Biochemist: The site on this target, a probable small nuclear ribonucleoprotein Sm D2 from Ecdysozoa, mixes hydrophobic and charged side chains across its strands and loops. How does a nanobody cover the greasy parts without leaving polar groups stripped of water and unpaired?

The target sequence is: MSAQAKPRSEMTAEELAAKEDEEFNVGPLSILTNSVKNNHQVLINCRNNKKLLGRVKAFDRHCNMVLENVKEMWTEVPKTGKGKKKAKSVAKDRFISKMFLRGDSVILVVKNPLAQAE

The starting nanobody is: EVQLVESGGGLVQPGGSLTLSCAASGFTFSDYFMAWYRQAPGKKRELVAYIFPTGSAQYMDSVKGRFTISRDNAKNSVYLQMNSLRAEDTAVYYCAKSKETLLGYGILNFGYWGQGTLVTVSS

Folding the sequences together gives this model.
Amino acid sequence: MSAQAKPRSEMTAEELAAKEDEEFNVGPLSILTNSVKNNHQVLINCRNNKKLLGRVKAFDRHCNMVLENVKEMWTEVPKTGKGKKKAKSVAKDRFISKMFLRGDSVILVVKNPLAQAE
Amino acid sequence: EVQLVESGGGLVQPGGSLTLSCAASGFTFSDYFMAWYRQAPGKKRELVAYIFPTGSAQYMDSVKGRFTISRDNAKNSVYLQMNSLRAEDTAVYYCAKSKETLLGYGILNFGYWGQGTLVTVSS
């Protein structure tokens, strides 16, 4: 996380490399870097009220991501006919082997606390 | 009050099979993820498998292909079928319930456990 950015045109190659290293390994993107490096699952909350549990294969500074082995999860309220009872939410999921996720759809990223290997 | 009661543990020879059961009460069972954990002597408690409210399952690599987790939402029960048992599977097995439903952030955060049932795999 940089406090104040110097223009890239004023940076040496060494300064640019250090800035990128900090941005991805120390800054807020580091949770995604760790997922790629350690093959850890992350839970991603998306703007469409779906949650994604998967592994980050690749990402960029805008949080665009390639995810693998994704379990997409959501709830639905079944359409009711003439029933007098309120419809109860039903949990749904599906498997997606690989997907691209636009960064602007991401609300929250959490490391999956159920690590397979400590 | 959440209650999880495991059963079905015992002594079994290597290569044998056991079925563990967990009876759940005190919450709306069908809304939550359920899991089996195990703890061998001197080791940390580790996840074995977990199961979505929908019945979809995930397994640790060490048990994949040998163990099967399932649930019966009508009976408020979760099961672990253990086949091709090995000495390293010896542990106390715990049934676990997720802290929140799918609507919460903690859907994969298991915070309630039963008392456990001992599985011993030895010649």

Structural biologist: Every structure and binding effect here is a computed prediction, with no experiment behind it. Numbering runs sequentially along each chain, without an antibody scheme. At the start, the binder's CDR1 meets target M73 and K88, CDR2 lies against target K71, M73 and A91 to D93, and CDR3 stretches from target T75 to L114.

Biochemist: With that design as the baseline, does the binder mutation I107P weaken binding?

Structural biologist: Yes, it is predicted to. In CDR3, I107 rests against target L43, K51 and M73, and with proline the binder cannot be placed reliably. Proline restricts the backbone and removes its amide hydrogen, which may not suit the loop in this sequence context.

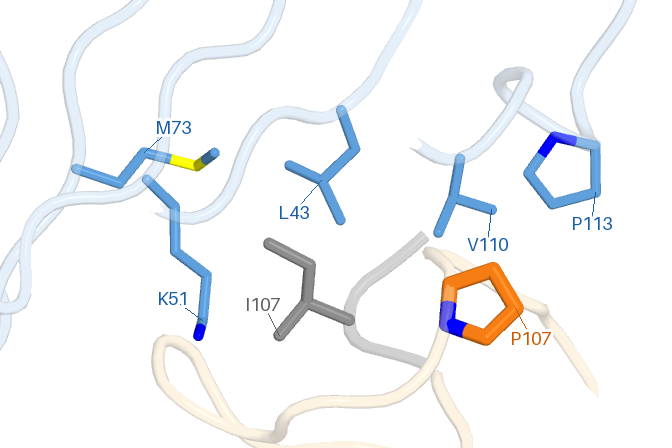
I107P laid onto the baseline pose, with the old side chain gray, the new one orange, and target L43, K51, M73, V110 and P113 blue. Only one of the repeated predictions is pictured each time, with dashes for its possible hydrogen bonds; a bond that most other predictions lack is treated as absent in the text.

Biochemist: What verdict would you give P53L, Y105V and I107L together?

Structural biologist: Unfavourable; predicted binding goes down. In the baseline, P53 in CDR2 touches target A91, while in CDR3, Y105 lies on target N45 and L108, and I107 on target L43, K51 and M73. The variant has no trustworthy pose, so I can't say which mutation does the harm.

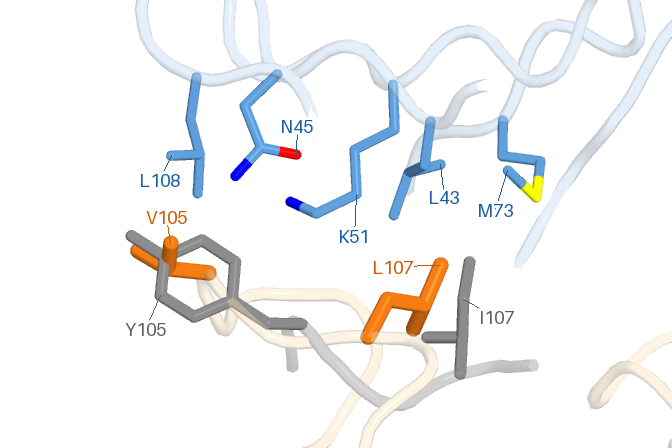
I107L and Y105V near target L43, N45, K51, M73 and L108.

Biochemist: Is binding lost with F52M, Q58E and Y105G?

Structural biologist: No, the prediction is a gain, and this becomes the baseline. In CDR2, Q58 only grazes target K71, whereas E58 forms a salt bridge with it and leans on target L53. Binder M52 keeps the phenylalanine's contacts with target K71 and M73 but leaves D93, and binder G105 gives up most of the tyrosine's packing. Pairing the lysine's charge is a plausible source of the gain, though no mutation is isolated.

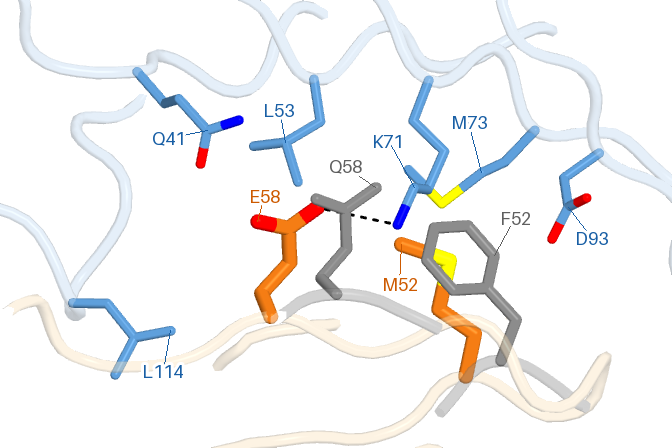
F52M and Q58E near target L53, K71, M73 and D93.

Biochemist: If we swap in L103S and I107P, does the binder hold the target any differently?

Structural biologist: Yes, it is predicted to hold on better, and both mutations carry forward. In CDR3, S103 largely gives up the leucine's contact with target T75, and position 107 moves from target L43 and K51 to V110. Since I107P alone hurts the starting design, I infer that its surroundings matter: binder S103 or G105 may let the loop accommodate proline.

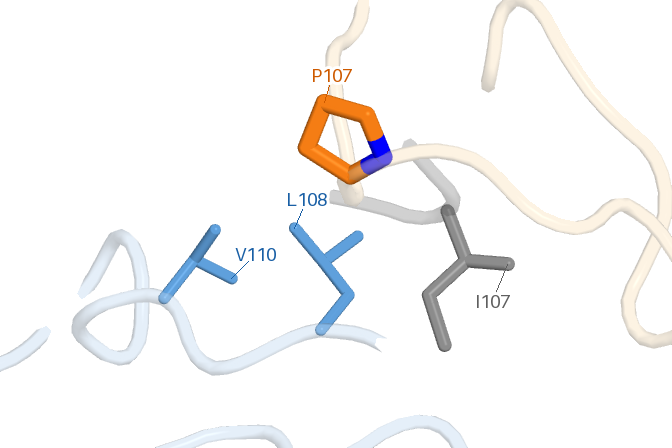
I107P near target L108 and V110, with the old binder laid onto the new pose.

Biochemist: How does E58W stack up against the baseline?

Structural biologist: Far behind it in predicted binding. The salt bridge to target K71 and the contact with L53 disappear, and tryptophan finds no stable partner. Binder Y50 also loses its hydrogen bond to target N112. This lone mutation suggests that the position suits a slimmer, polar side chain.

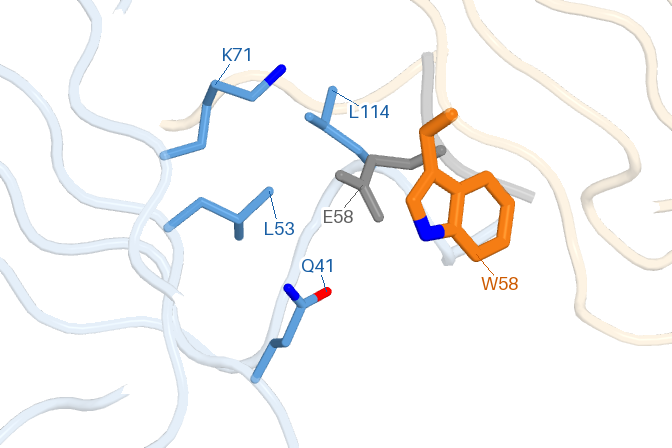
E58W near target Q41, L53, K71 and L114.

Biochemist: Does combining T54S, E58Q and G105L weaken binding?

Structural biologist: No, modelled binding looks unaffected, and the baseline stays. In CDR2, S54 keeps the threonine's hydrogen bond to target D93. Binder Q58 loses the salt bridge but stays on target L53 and hydrogen-bonds to N112. Binder L105 retains the backbone bond that glycine now makes to target N45, and adds contact with target I107. Gains may be offsetting losses.

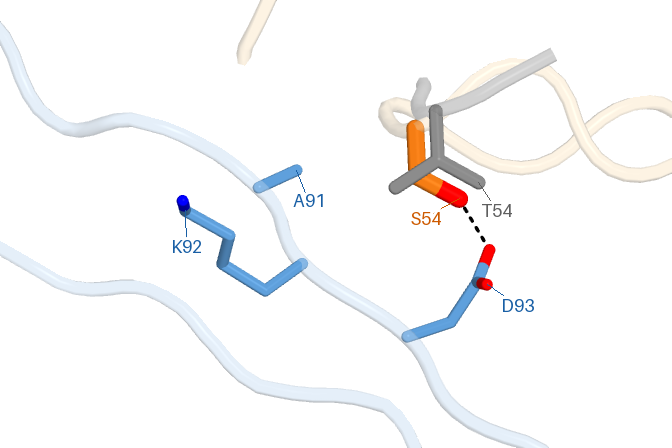
T54S near target A91, K92 and D93.

Biochemist: What is your verdict on L102N?

Structural biologist: Very unfavourable; computed binding falls sharply. In CDR3, L102 nestles among target K51, M73, W74, T75 and A91, with its backbone hydrogen-bonded to K51. Asparagine makes only a hydrogen bond to target T75. It is similar in size but polar, so this patch probably needs a hydrophobic side chain.

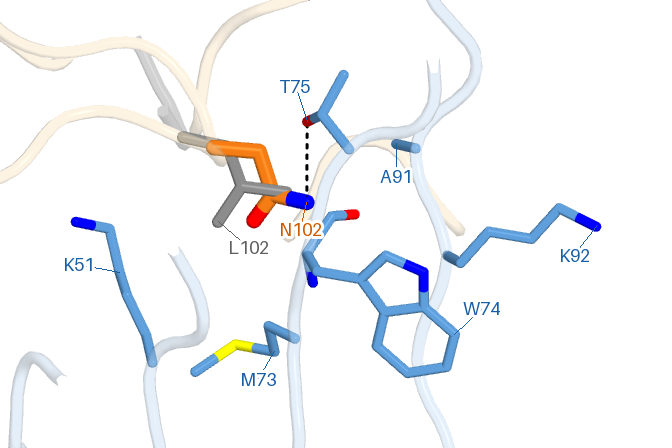
L102N near target K51, M73, W74, T75 and A91.

Biochemist: Is binding lost with F33M?

Structural biologist: Yes, predicted binding declines steeply. In CDR1, F33 sits against target M73, whereas methionine contacts target L114 and the binder shifts. Binder L47 leaves target P113, and binder Y50 loses its bond to target N112. New contacts elsewhere don't compensate. Aromatic rings pair well with methionine sulfur, so the ring may help to position the binder.

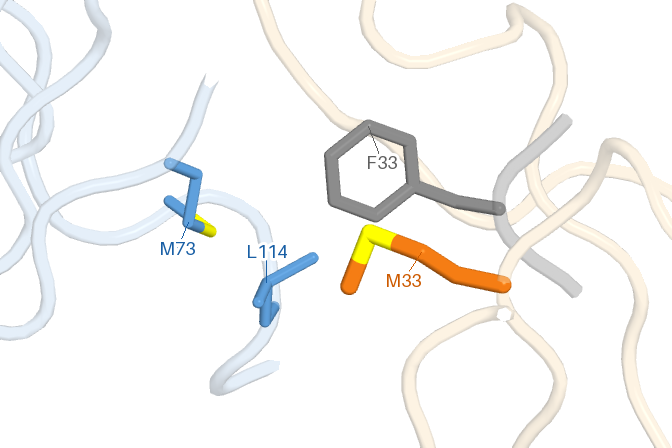
F33M near target M73 and L114.

Biochemist: If we swap in S56W and Y59W, does the hold change?

Structural biologist: Yes, the binder is predicted to lose much of its hold. Both sit in CDR2, where S56 touches target K71 and hydrogen-bonds to D93, while Y59 only brushes target L114. Tryptophan at 56 removes the hydroxyl and may crowd the site, but there is no dependable pose to confirm that or to separate the mutations.

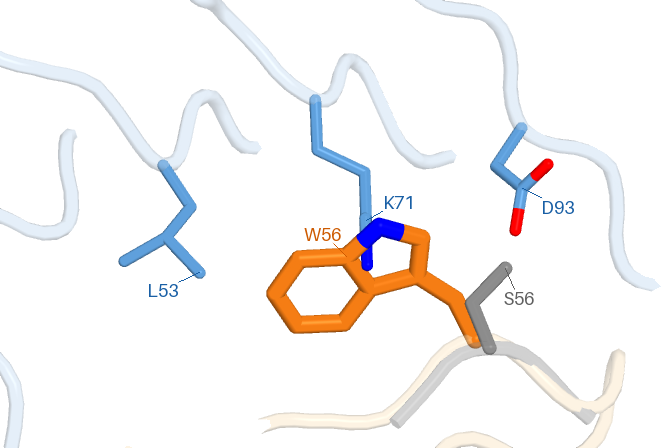
S56W laid onto the baseline pose, near target L53, K71 and D93.

Biochemist: How does the variant with M52F, T54S and G105Y compare with the baseline?

Structural biologist: Behind it, by prediction. Binder F52 still covers target K71 and M73, and binder S54 keeps the bond to target D93 but loses the threonine's packing. Binder Y105 trades a backbone bond to target N45 for packing against N45 and L108. Elsewhere, binder L47, Y50 and E58 lose contacts with target P113, N112 and L53, respectively. The restored rings may seat the binder less well, though T54S could contribute.

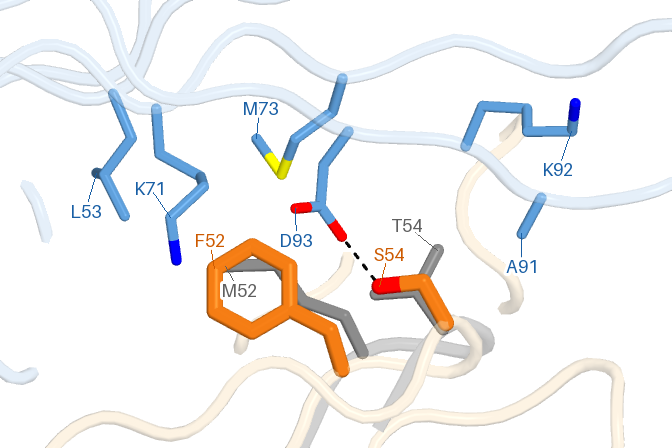
M52F and T54S near target K71, M73, A91, K92 and D93.

Biochemist: Does F33L weaken binding?

Structural biologist: Yes, in the prediction it does. Leucine fails to keep the ring's contact with target M73, and binder L102 loses its backbone bond to target K51. With both leucine and methionine falling short, hydrophobicity alone seems insufficient here, and the ring's shape probably matters.

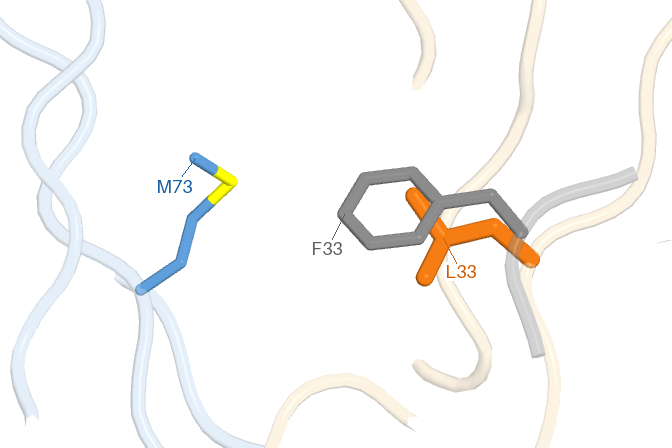
F33L beside target M73.

Biochemist: What verdict would you give S56N with S103R?

Structural biologist: Strongly unfavourable; expected binding goes far down. Asparagine replaces the small hydroxyl side chain that bonds to target D93, and arginine adds bulk and charge where binder S103 hardly reaches target T75. No reliable pose emerges. Position 56 may have little spare room, but each time it is enlarged, another mutation comes along.

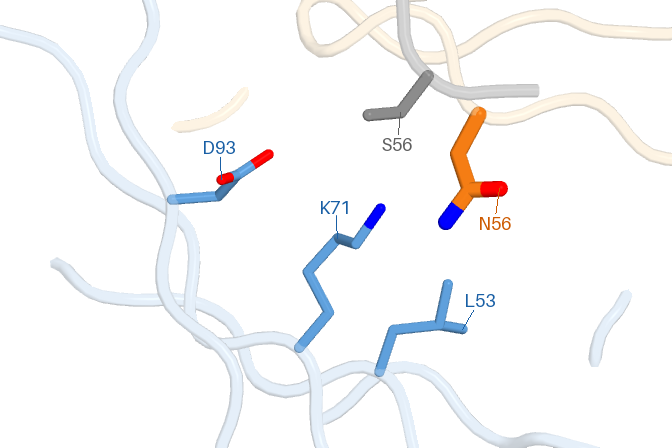
S56N near target L53, K71 and D93.

Biochemist: Is binding lost with G106N?

Structural biologist: No, predicted binding is gained, and N106 joins the baseline. In CDR3, the glycine's backbone hydrogen-bonds to target N45, whereas asparagine loses that bond and only skims target L43 and V110. The contacts don't explain the improvement. A less flexible loop is one possibility.

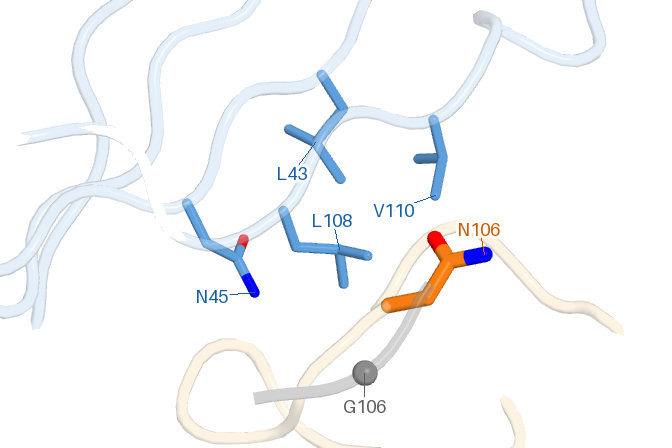
G106N near target L43, N45, L108 and V110.

Biochemist: If we swap in Y50L, T54F and G104Y, does the binder hold on differently?

Structural biologist: Yes, its modelled hold is far weaker. In CDR2, L50 still touches target L114 but cannot replace the tyrosine's hydrogen bond to N112, and F54 touches target A91 and D93 without bonding to the carboxylate. In CDR3, Y104 loses the glycine's backbone bond to target K51. Leaving polar groups unpaired is a likely cost, though I can't apportion it.

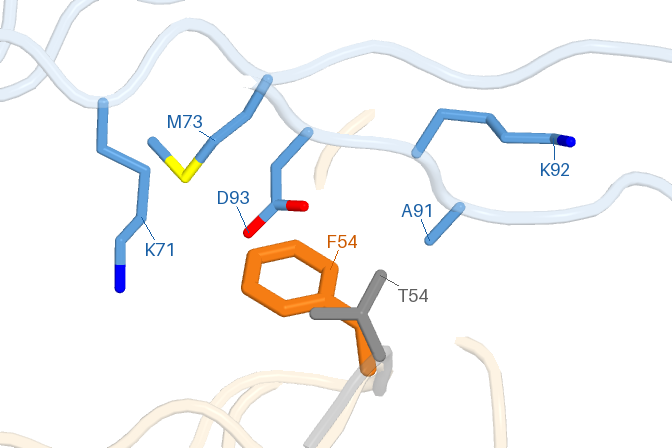
T54F near target K71, M73, A91, K92 and D93.

Biochemist: How do P53F and N106P together stack up against the baseline?

Structural biologist: Far behind on computed binding. Binder P53 ordinarily rests on target A91, with binder N106 just reaching target L43 and V110. Removing one proline and adding another could reshape both loops, but the variant's placement is too uncertain to tell.

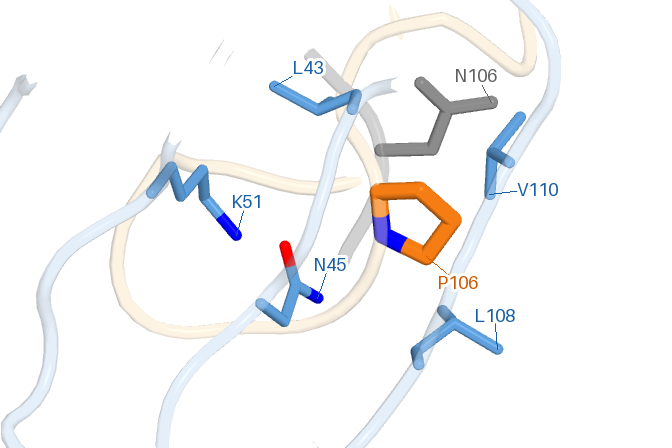
N106P near target L43, N45, K51, L108 and V110.

Biochemist: Does A57G weaken binding?

Structural biologist: No, predicted binding looks unchanged, and the baseline keeps alanine. Either residue at this CDR2 position makes only glancing contact with target K71, so the methyl group seems to contribute little.

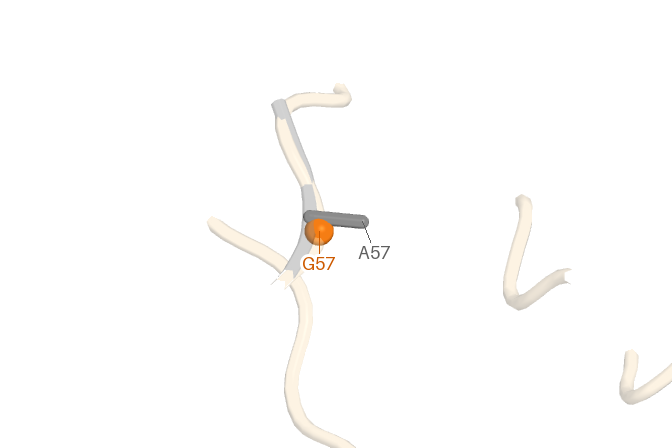
A57G, with no target residue close enough to be drawn.

Biochemist: And your verdict on A57G combined with T101P?

Structural biologist: Neutral; computed binding is flat, and neither mutation is kept. Binder G57 loses its faint touch on target K71, and position 101 in CDR3 has no lasting target contact before or after. Binder S56 gains a hydrogen bond to target K71, while binder L102 leaves target W74. Both mutated positions appear peripheral.

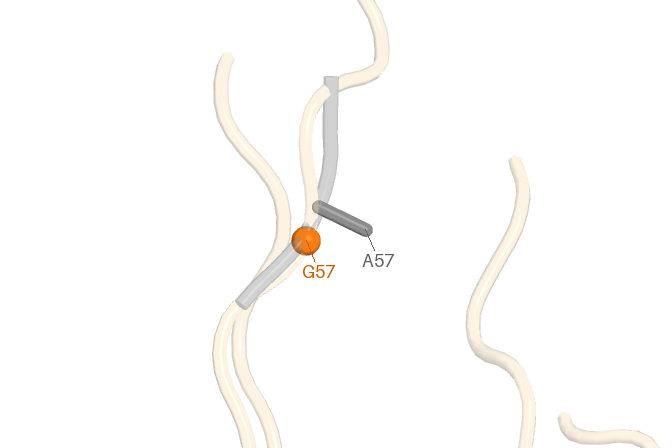
A57G in the combined variant, with no target residue near enough to be drawn.

Biochemist: Is binding lost with M52R, P53W and T54V?

Structural biologist: Yes, a large decline is predicted. This CDR2 stretch normally covers target K71, M73 and A91 to D93. Arginine would bring positive charge near target K71, tryptophan adds bulk by target A91, and valine lacks the hydroxyl that bonds to target D93. Any could hurt, and there is no credible pose to decide among them.

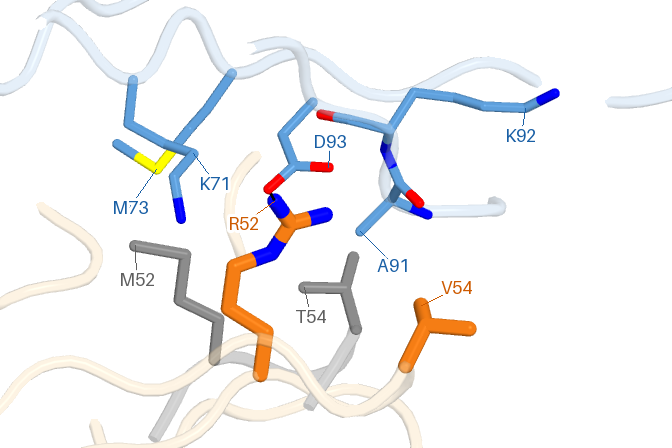
M52R and T54V near target K71, M73, A91, K92 and D93.

Biochemist: Which design comes out best overall?

Structural biologist: The one carrying F52M, Q58E, L103S, Y105G, G106N and I107P. Its predicted binding is far better than the start's, with moderate confidence in the interface. In this model, binder P107 lies against target L43 and K51.

Its sequence is: EVQLVESGGGLVQPGGSLTLSCAASGFTFSDYFMAWYRQAPGKKRELVAYIMPTGSAEYMDSVKGRFTISRDNAKNSVYLQMNSLRAEDTAVYYCAKSKETLSGGNPLNFGYWGQGTLVTVSS

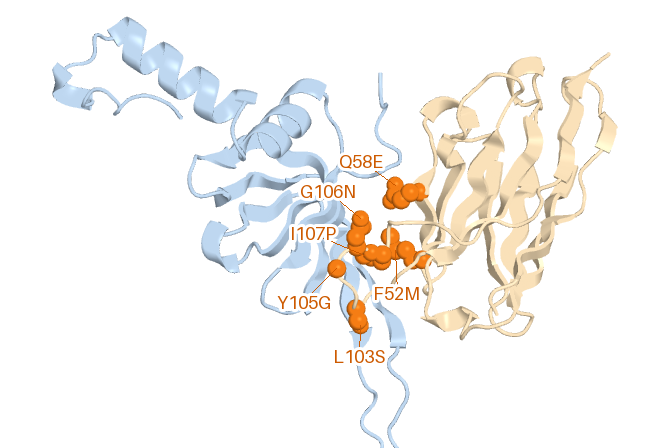
The whole final complex, with the target pale blue, the binder pale orange, and side chains that differ from the start as orange spheres.

Biochemist: So what does this target want from a binder?

Structural biologist: The predictions favour hydrophobic cover around target M73, supplied by the binder's aromatic F33 and aliphatic L102, with M52 alongside. They also favour polar partners around that patch: binder E58 for target K71, the small hydroxyl side chains of binder T54 and S56 for target D93, and binder Y50 for target N112. Single mutations support binder positions 33, 58 and 102 most directly, although glutamine at 58 is tolerated in one combination.

In CDR3, the favoured loop bonds to target K51 and N45 through the backbone of binder L102, G104 and G105. It has asparagine at 106, and proline at 107, whose effect depends on context. The things to avoid in the binder are losing the ring at 33, making 102 polar and putting tryptophan at 58. Less certainly, since those mutations come in groups, the predictions also argue against bulky replacements at 53, 54 and 56.